# Shaping a minibinder for a Halomonas AIG2-like protein

Our target is a gamma-glutamylcyclotransferase AIG2-like domain-containing protein from Halomonas, and our binder has 63 residues.

Target sequence: MSWYFAYGSNMNEARVHARIGAVRRAVPGVLEGYCLSFNKASQVAGVAHANVVPCVGQRVEGALFELNAEDQILAMDPFEGYPVEYNRHWLPINVDTDVVSAWVYIATAGRVADALKPAREYLDHLLAGEAFLSSDYHRQLAAVEVVDGLDDTALLRLGLSRQSPR

Starting binder: DDDDDKERIKRILLYIYKRLQKIIYILQDNGGDDNDKEIIKILYSLLVFVYNLMRDFFFDFEI

Here is the predicted structure of the unmutated complex.
């Protein structure tokens, strides 16, 4: 069976279930040698989605999902704007003392930009994945600078609502 | 009318998108000889084209 590693809004397990259906299990995982970066341009100027970039000696924490079928990842592709917004890469993910290969969505070079920040409502989806994160990582994530006060049109274009995912 | 035609075209484009992504997925899993790599490049370009049509004319893929 294939695996999928989420470091962004899909750390919210309810969001994954709504998007691609049931998964076999979800566990904490770590992507070594990368940094989390909010540098993926969204449909709203100045507002970012999550990305990972090569980053020697650093790591990204997230949710590792065991998929129900080899091709279940295809159901996630439209939600990631594959292949224009993100592409998916087969990468090693650490799970306790083990390593599994998993699909990881990484922003395409044409969608990366400087000086962006995530929407508050988007970051809330990442924080909903608290169970997959160490206390220190979660604390750092909760302190990320955000864009507040987006209007209903902007939130709709981002696929977000004002309601907390909690 | 125009709204019905747009929605039908959107469904057709999404169908084409899903077929292209499935074919690429299968070809990548086969270990990719030189012919497969060339076919994958062509299919990938078509997939990009179809996605951009959906985004530019109809779009709301949520990320």

All structures and binding effects here are calculated, and only experiments could confirm them.

The binder sits on two helices and a tail. On helix 1, Y17, Q21, K22 and Y25 meet the target between E70 and Y82. On helix 2, Y44, L47, V48, Y51 and R55 cover target G81 to E85. The tail ends at I63, beside target H49, E80 and Y86. This design is our first reference, the best so far, against which a variant is judged.

## 1. L47->Y/E62->L

May I ask whether L47->Y/E62->L is bad news for binding?

Prediction: Yes, very bad news.

In the reference, binder L47 rests against target Y82 and P83, and E62 touches target G159. The variant has no reliable placement. A bulky ring on helix 2 or a lost charge in the tail could be responsible.

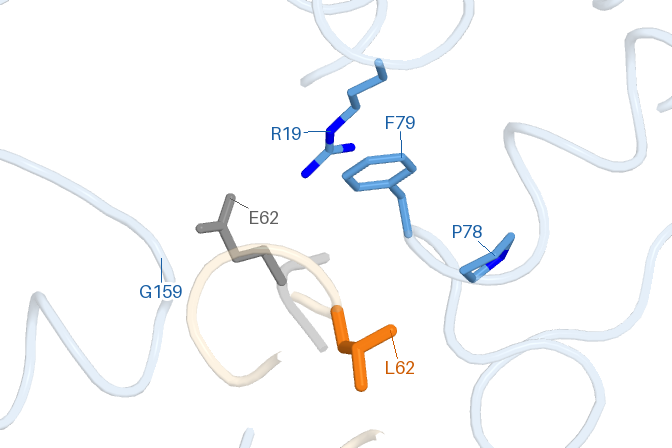
E62->L near target R19, P78, F79 and G159, with the old side chain gray, the new one orange and target residues blue. Each close-up shows one of several predicted models, with close polar atoms joined by dashes; some don't hold up in repeat predictions, and the text doesn't count them.

## 2. K22->Y/Y25->L

After K22->Y/Y25->L, does the binder hold the target more or less avidly?

Prediction: Apparently neither, so the reference stays.

Helix 1 loses the salt bridge from K22 to target D71 and the hydrogen bond from Y25 to the target's E70 backbone. The new tyrosine finds no steady partner, and the leucine only grazes target L74. These contacts may be dispensable, or offset as binder L14 reaches target P78 and binder Y44 bonds to target Y82.

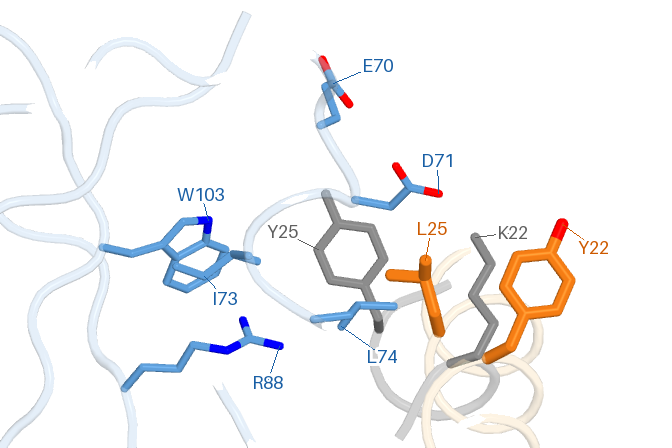
K22->Y/Y25->L near target E70, D71 and L74.

## 3. Y17->L/E62->D

What should Y17->L/E62->D do to target engagement?

Prediction: Probably much weaker engagement.

Binder Y17 normally lies against target P78 and Y82 and hydrogen-bonds to the Y82 backbone. Leucine cannot make that side-chain bond, while aspartate shortens the tail's acid. No dependable pose emerges, and this pair alone cannot assign blame.

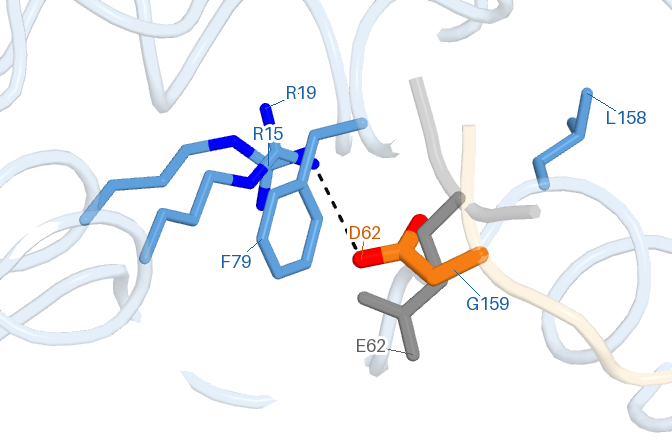
E62->D near target R15, R19 and G159.

## 4. F58->D/F59->V

What does F58->D/F59->V do to binding?

Prediction: It enhances binding, giving a new reference.

Binder F58 has no steady partner and F59 only brushes target Q43. Neither replacement makes a lasting contact, and binder Y51 even lets go of target E85. The contacts do not explain the gain, though shedding two greasy rings might suit the tail.

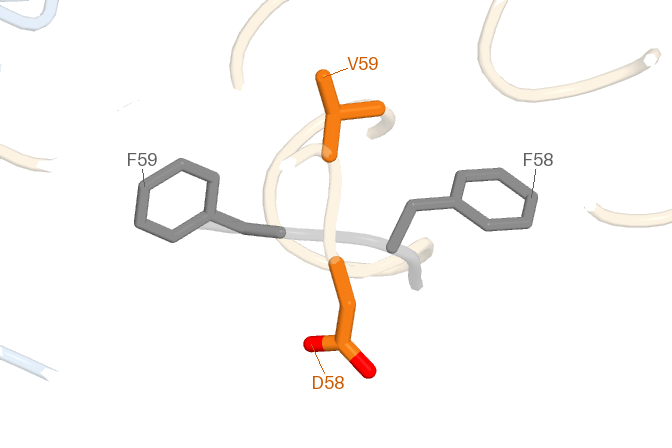
F58->D/F59->V, with the old binder overlaid on the new pose and no target residue near enough to draw.

## 5. Y17->L/F61->L

Is binding preserved in the Y17->L/F61->L variant?

Prediction: No, it is greatly reduced.

Both aromatic rings, one on helix 1 and one in the tail, lean on target P78 in the reference. Such rings pack well against proline, and with leucines the model cannot settle on a pose. Y17->L is again a suspect, but again has company.

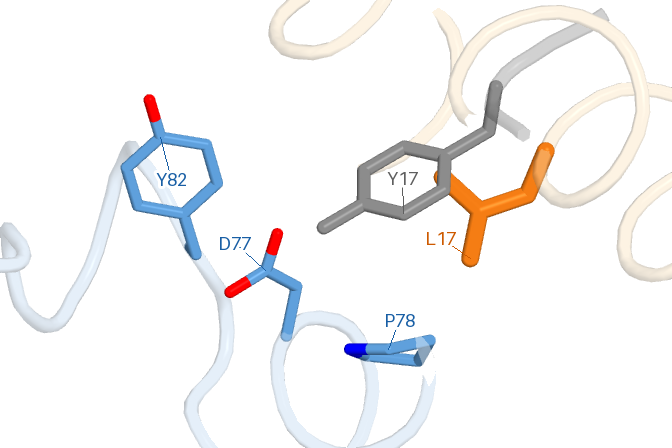
Y17->L near target D77, P78 and Y82.

## 6. Y17->F/R55->Y

Does Y17->F/R55->Y make a better binder?

Prediction: No, a far worse one.

Phenylalanine keeps the ring at binder position 17 but lacks the hydroxyl for bonding to the target's Y82 backbone. Replacing R55 removes helix 2's salt bridge with target E85. The pose becomes uncertain. All three Y17 variants lack that hydroxyl, suggesting it matters, although none isolates it.

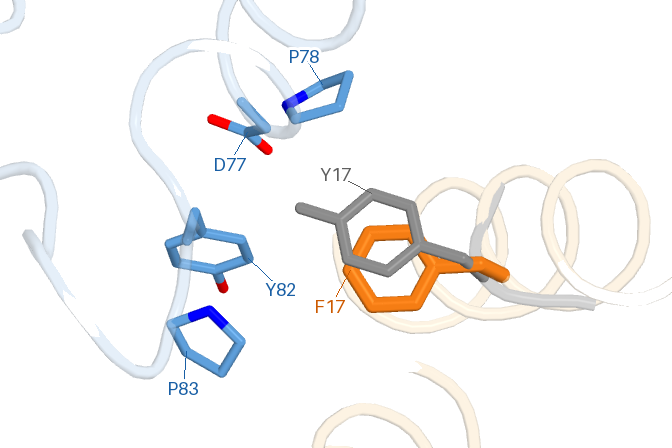
Y17->F overlaid on the earlier pose, near target D77, P78 and Y82.

## 7. L47->R/I63->A

Would you say L47->R/I63->A is bad news for binding?

Prediction: No, it is good news, and we adopt it as the reference.

The pose shifts. Binder R47 keeps leucine's contact with target P83 but not Y82. Where I63 lay across target H49, E80, G81, E85 and Y86, A63 nestles against Y7 and Y86, its backbone hydrogen-bonding to target S9, E80, Y86 and Y122. Binder L14 also gains target P78 and F79. A small terminal side chain plausibly lets the backbone enter this polar pocket, though R47 may contribute.

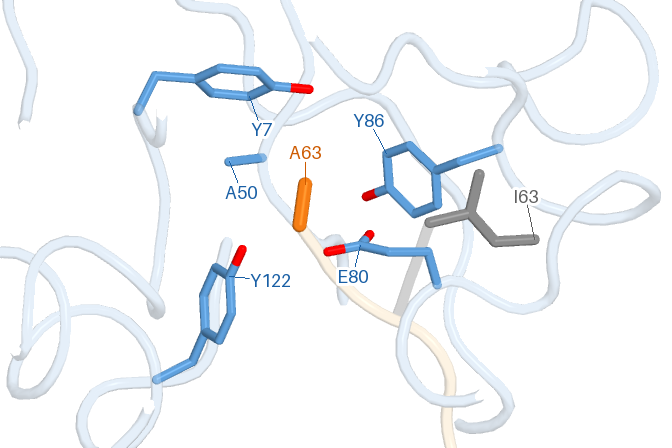
I63->A, with the old binder overlaid on the new pose, near target Y7, E80, Y86 and Y122.

## 8. Q21->F/E62->D

With Q21->F/E62->D, is binding more avid or less?

Prediction: Far less avid, it seems.

On helix 1, F21 packs against target D77, P78 and Y82 but loses glutamine's hydrogen bond to D77. In the tail, D62 keeps the salt bridges that E62 now makes with target R15 and R19, but loses a backbone bond to target F79. Binder R47 also leaves target P83. A rigid ring beside a target carboxylate may be the poor fit.

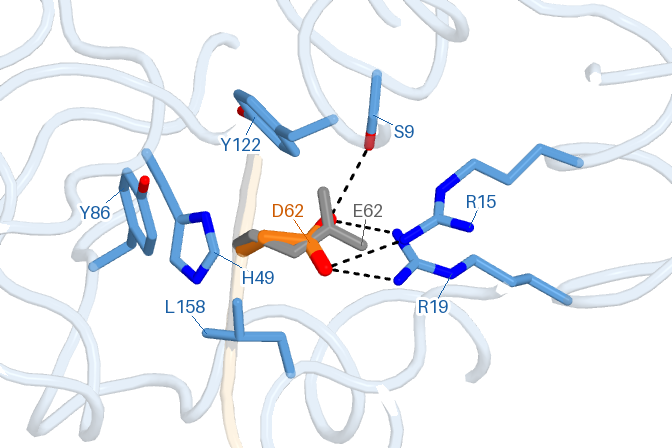
E62->D near target S9, R15, R19 and H49.

## 9. K18->E/E62->D

What consequence do you expect from K18->E/E62->D?

Prediction: Probably stronger engagement, so this becomes the reference.

Binder E18 still touches target A75, giving up lysine's contacts with target P78 and the R19 backbone. D62 retains the salt bridges and the F79 backbone bond, while binder F61 gains packing on target F79. Removing a positive charge near target R19 may help. Since variant 8 also carries D62, its predicted loss points toward F21.

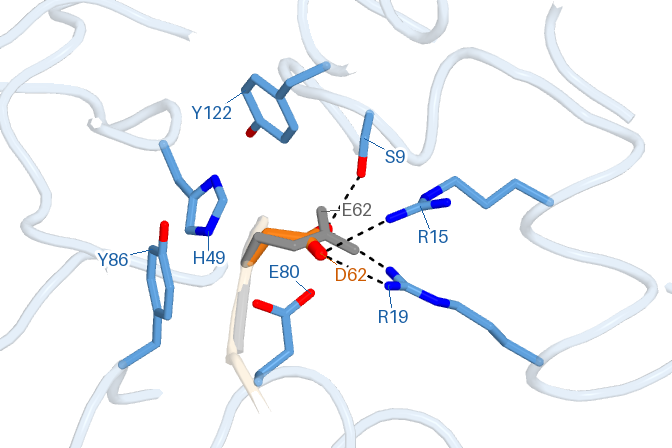
E62->D near target S9, R15, R19 and Y122.

## 10. R55->Q/V59->A

How does R55->Q/V59->A affect binding?

Prediction: It impairs binding.

Binder Q55 trades the salt bridge with target E85 for a hydrogen bond to target Q43, while A59 loses valine's backbone bond to Q43. Glutamine removes a like charge near target R111, but that relief apparently cannot cover the losses.

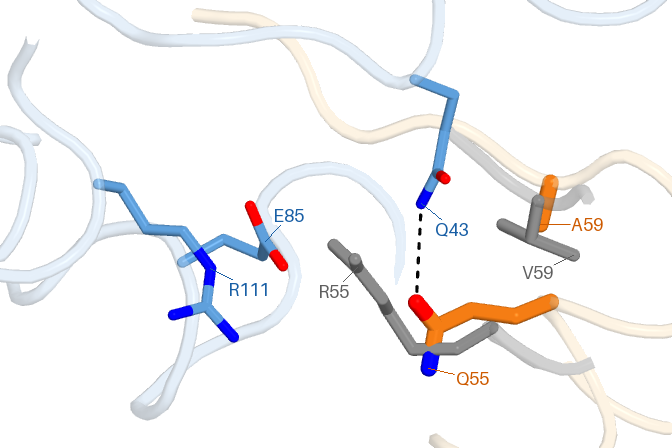
R55->Q/V59->A near target Q43, E85 and R111.

## 11. Q21->A/N52->E

Does binding survive Q21->A/N52->E intact?

Prediction: No, it falls sharply.

Binder Q21 fits against target L74, D77 and Y82 and hydrogen-bonds to D77, whereas alanine scarcely reaches L74. Position 52 on helix 2 has no steady contact before or after. The emptied space is the likelier cause, though the added charge could matter.

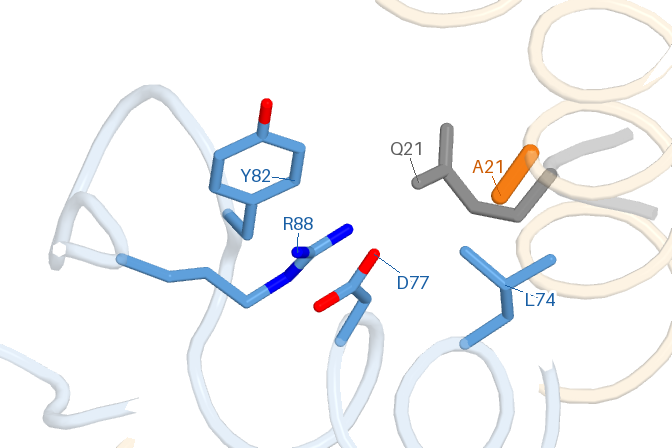
Q21->A near target L74, D77 and Y82.

## 12. D3->N/R47->A

Is the binder improved by D3->N/R47->A?

Prediction: No, it is much worse.

Binder position 3 merely skims target L156 either way. Alanine at 47 loses target P83, and binder Q21 slips off target L74 and D77. Arginine's long chain may therefore help seat both helices.

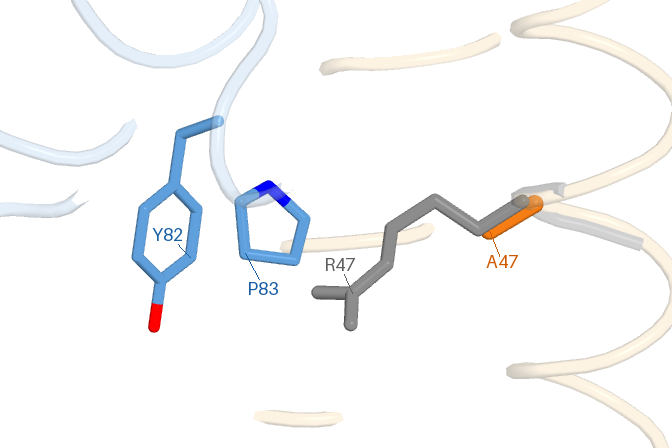
R47->A near target Y82 and P83.

## 13. Q21->L/K22->R

Might I ask if Q21->L/K22->R is bad news?

Prediction: No, neither good nor bad, and the reference stands.

Binder L21 loses the hydrogen bond to target D77 but packs against D77, P78 and Y82. R22 keeps the salt bridge to target D71 and picks up L74. Taken with the alanine and phenylalanine variants, this suggests that medium size matters more at 21 than the hydrogen bond.

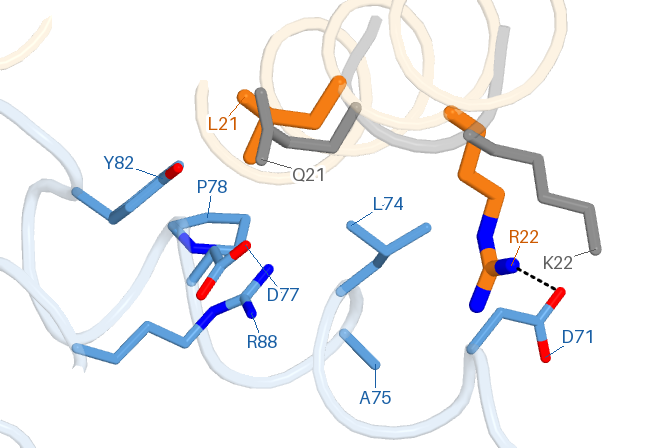
Q21->L/K22->R near target D71, L74, D77 and Y82.

## 14. L14->I/E18->A

Does L14->I/E18->A leave binding more or less avid?

Prediction: It looks unchanged, so we keep the reference.

Like leucine, binder I14 covers the hydrophobic target pair P78 and F79. A18 loses target A75 and only just reaches P78, so glutamate's packing there appears expendable.

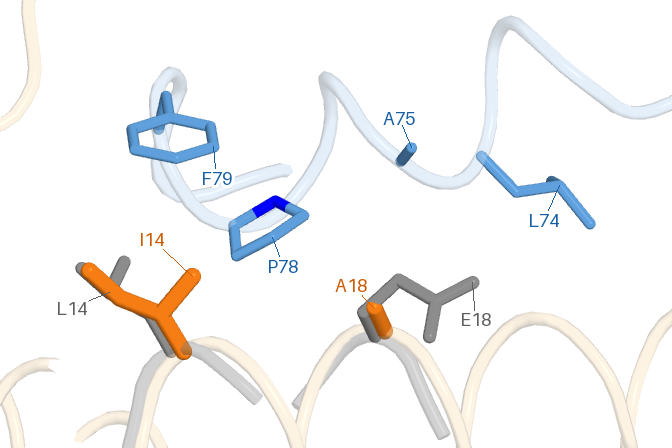
L14->I/E18->A near target A75, P78 and F79.

## 15. E18->M/A63->D

What follows for engagement from E18->M/A63->D?

Prediction: Probably far weaker engagement.

Binder M18 keeps target A75 and adds P78. D63 gains hydrogen bonds to target Y4 and the G8 backbone, but loses alanine's backbone bond to target E80 and puts a negative charge beside that acid. Repulsion in the pocket plausibly outweighs the new contacts, though methionine is not cleared.

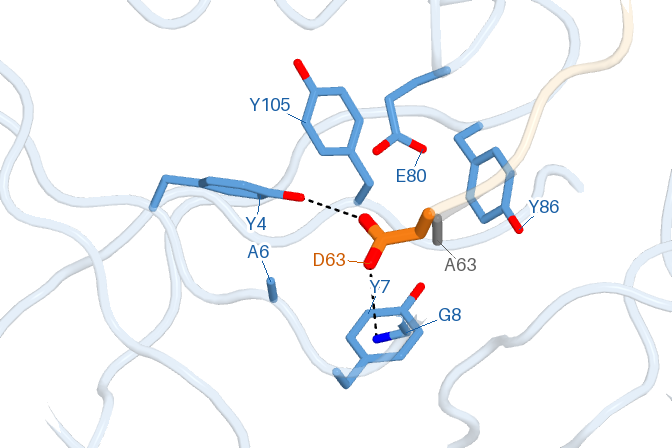
A63->D near target Y4, G8, E80 and Y86.

## 16. M54->R/V59->A

What effect does M54->R/V59->A have on binding?

Prediction: It impairs binding, so the reference remains.

On helix 2, R54 keeps methionine's packing on target P78 and adds a hydrogen bond to its backbone. Binder A59 retains the backbone bond to target Q43. The contacts leave the decline unexplained, although variant 10 shares V59->A and is also predicted to bind worse.

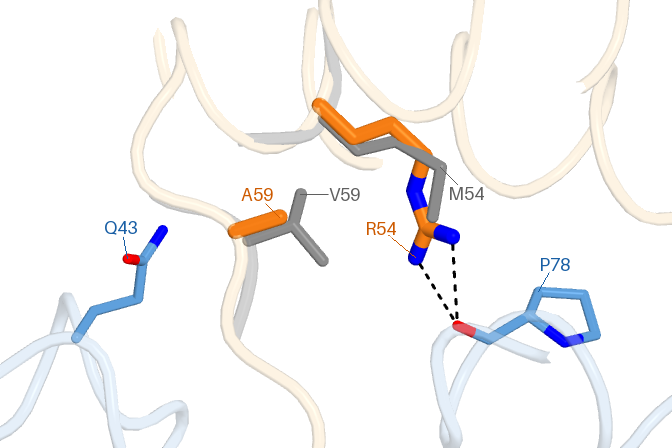
M54->R/V59->A near target Q43 and P78.

## What this target wants

The best design is variant 9, carrying K18->E/L47->R/F58->D/F59->V/E62->D/I63->A. It is predicted to bind far better than the start, with a confidently modelled interface.

Final binder: DDDDDKERIKRILLYIYERLQKIIYILQDNGGDDNDKEIIKILYSLRVFVYNLMRDFDVDFDA

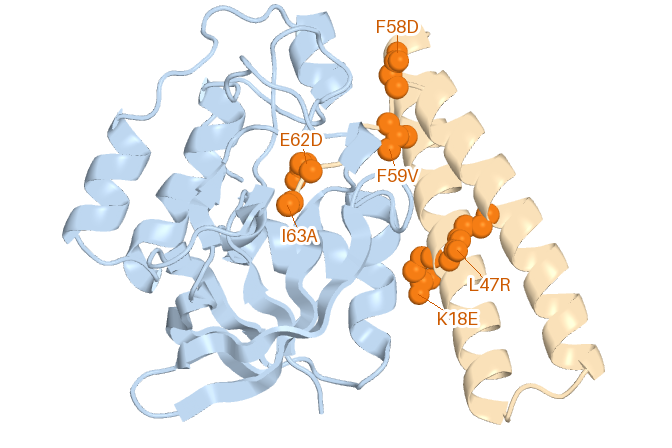
The final complex, with the target pale blue, the binder pale orange and side chains that differ from the start as orange spheres.

The predictions favor a tail that reaches into the target's polar pocket. That means a small, uncharged residue at binder position 63, leaving the backbone to bond with target S9, E80, Y86 and Y122, and an acid at 62 facing target R15 and R19. Behind them, binder F61 packs on target F79, V59 bonds through its backbone to target Q43, and D58 pairs with target R157.

On the helices, they favor tyrosine at 17 against target P78 and the Y82 backbone, a branched hydrophobic residue at 14, and glutamine or leucine at 21. Arginines at 47 and 55 suit target P83 and E85, with binder Y51 covering target V84 and E85. Positions 22 and 25 look more forgiving, and 18 accepts glutamate or alanine.

The predictions argue against replacing Y17, alanine or phenylalanine at 21, alanine at 47 or 59, and an acidic side chain at 63 beside target E80. Because every variant pairs two mutations, these single-position preferences remain inferences.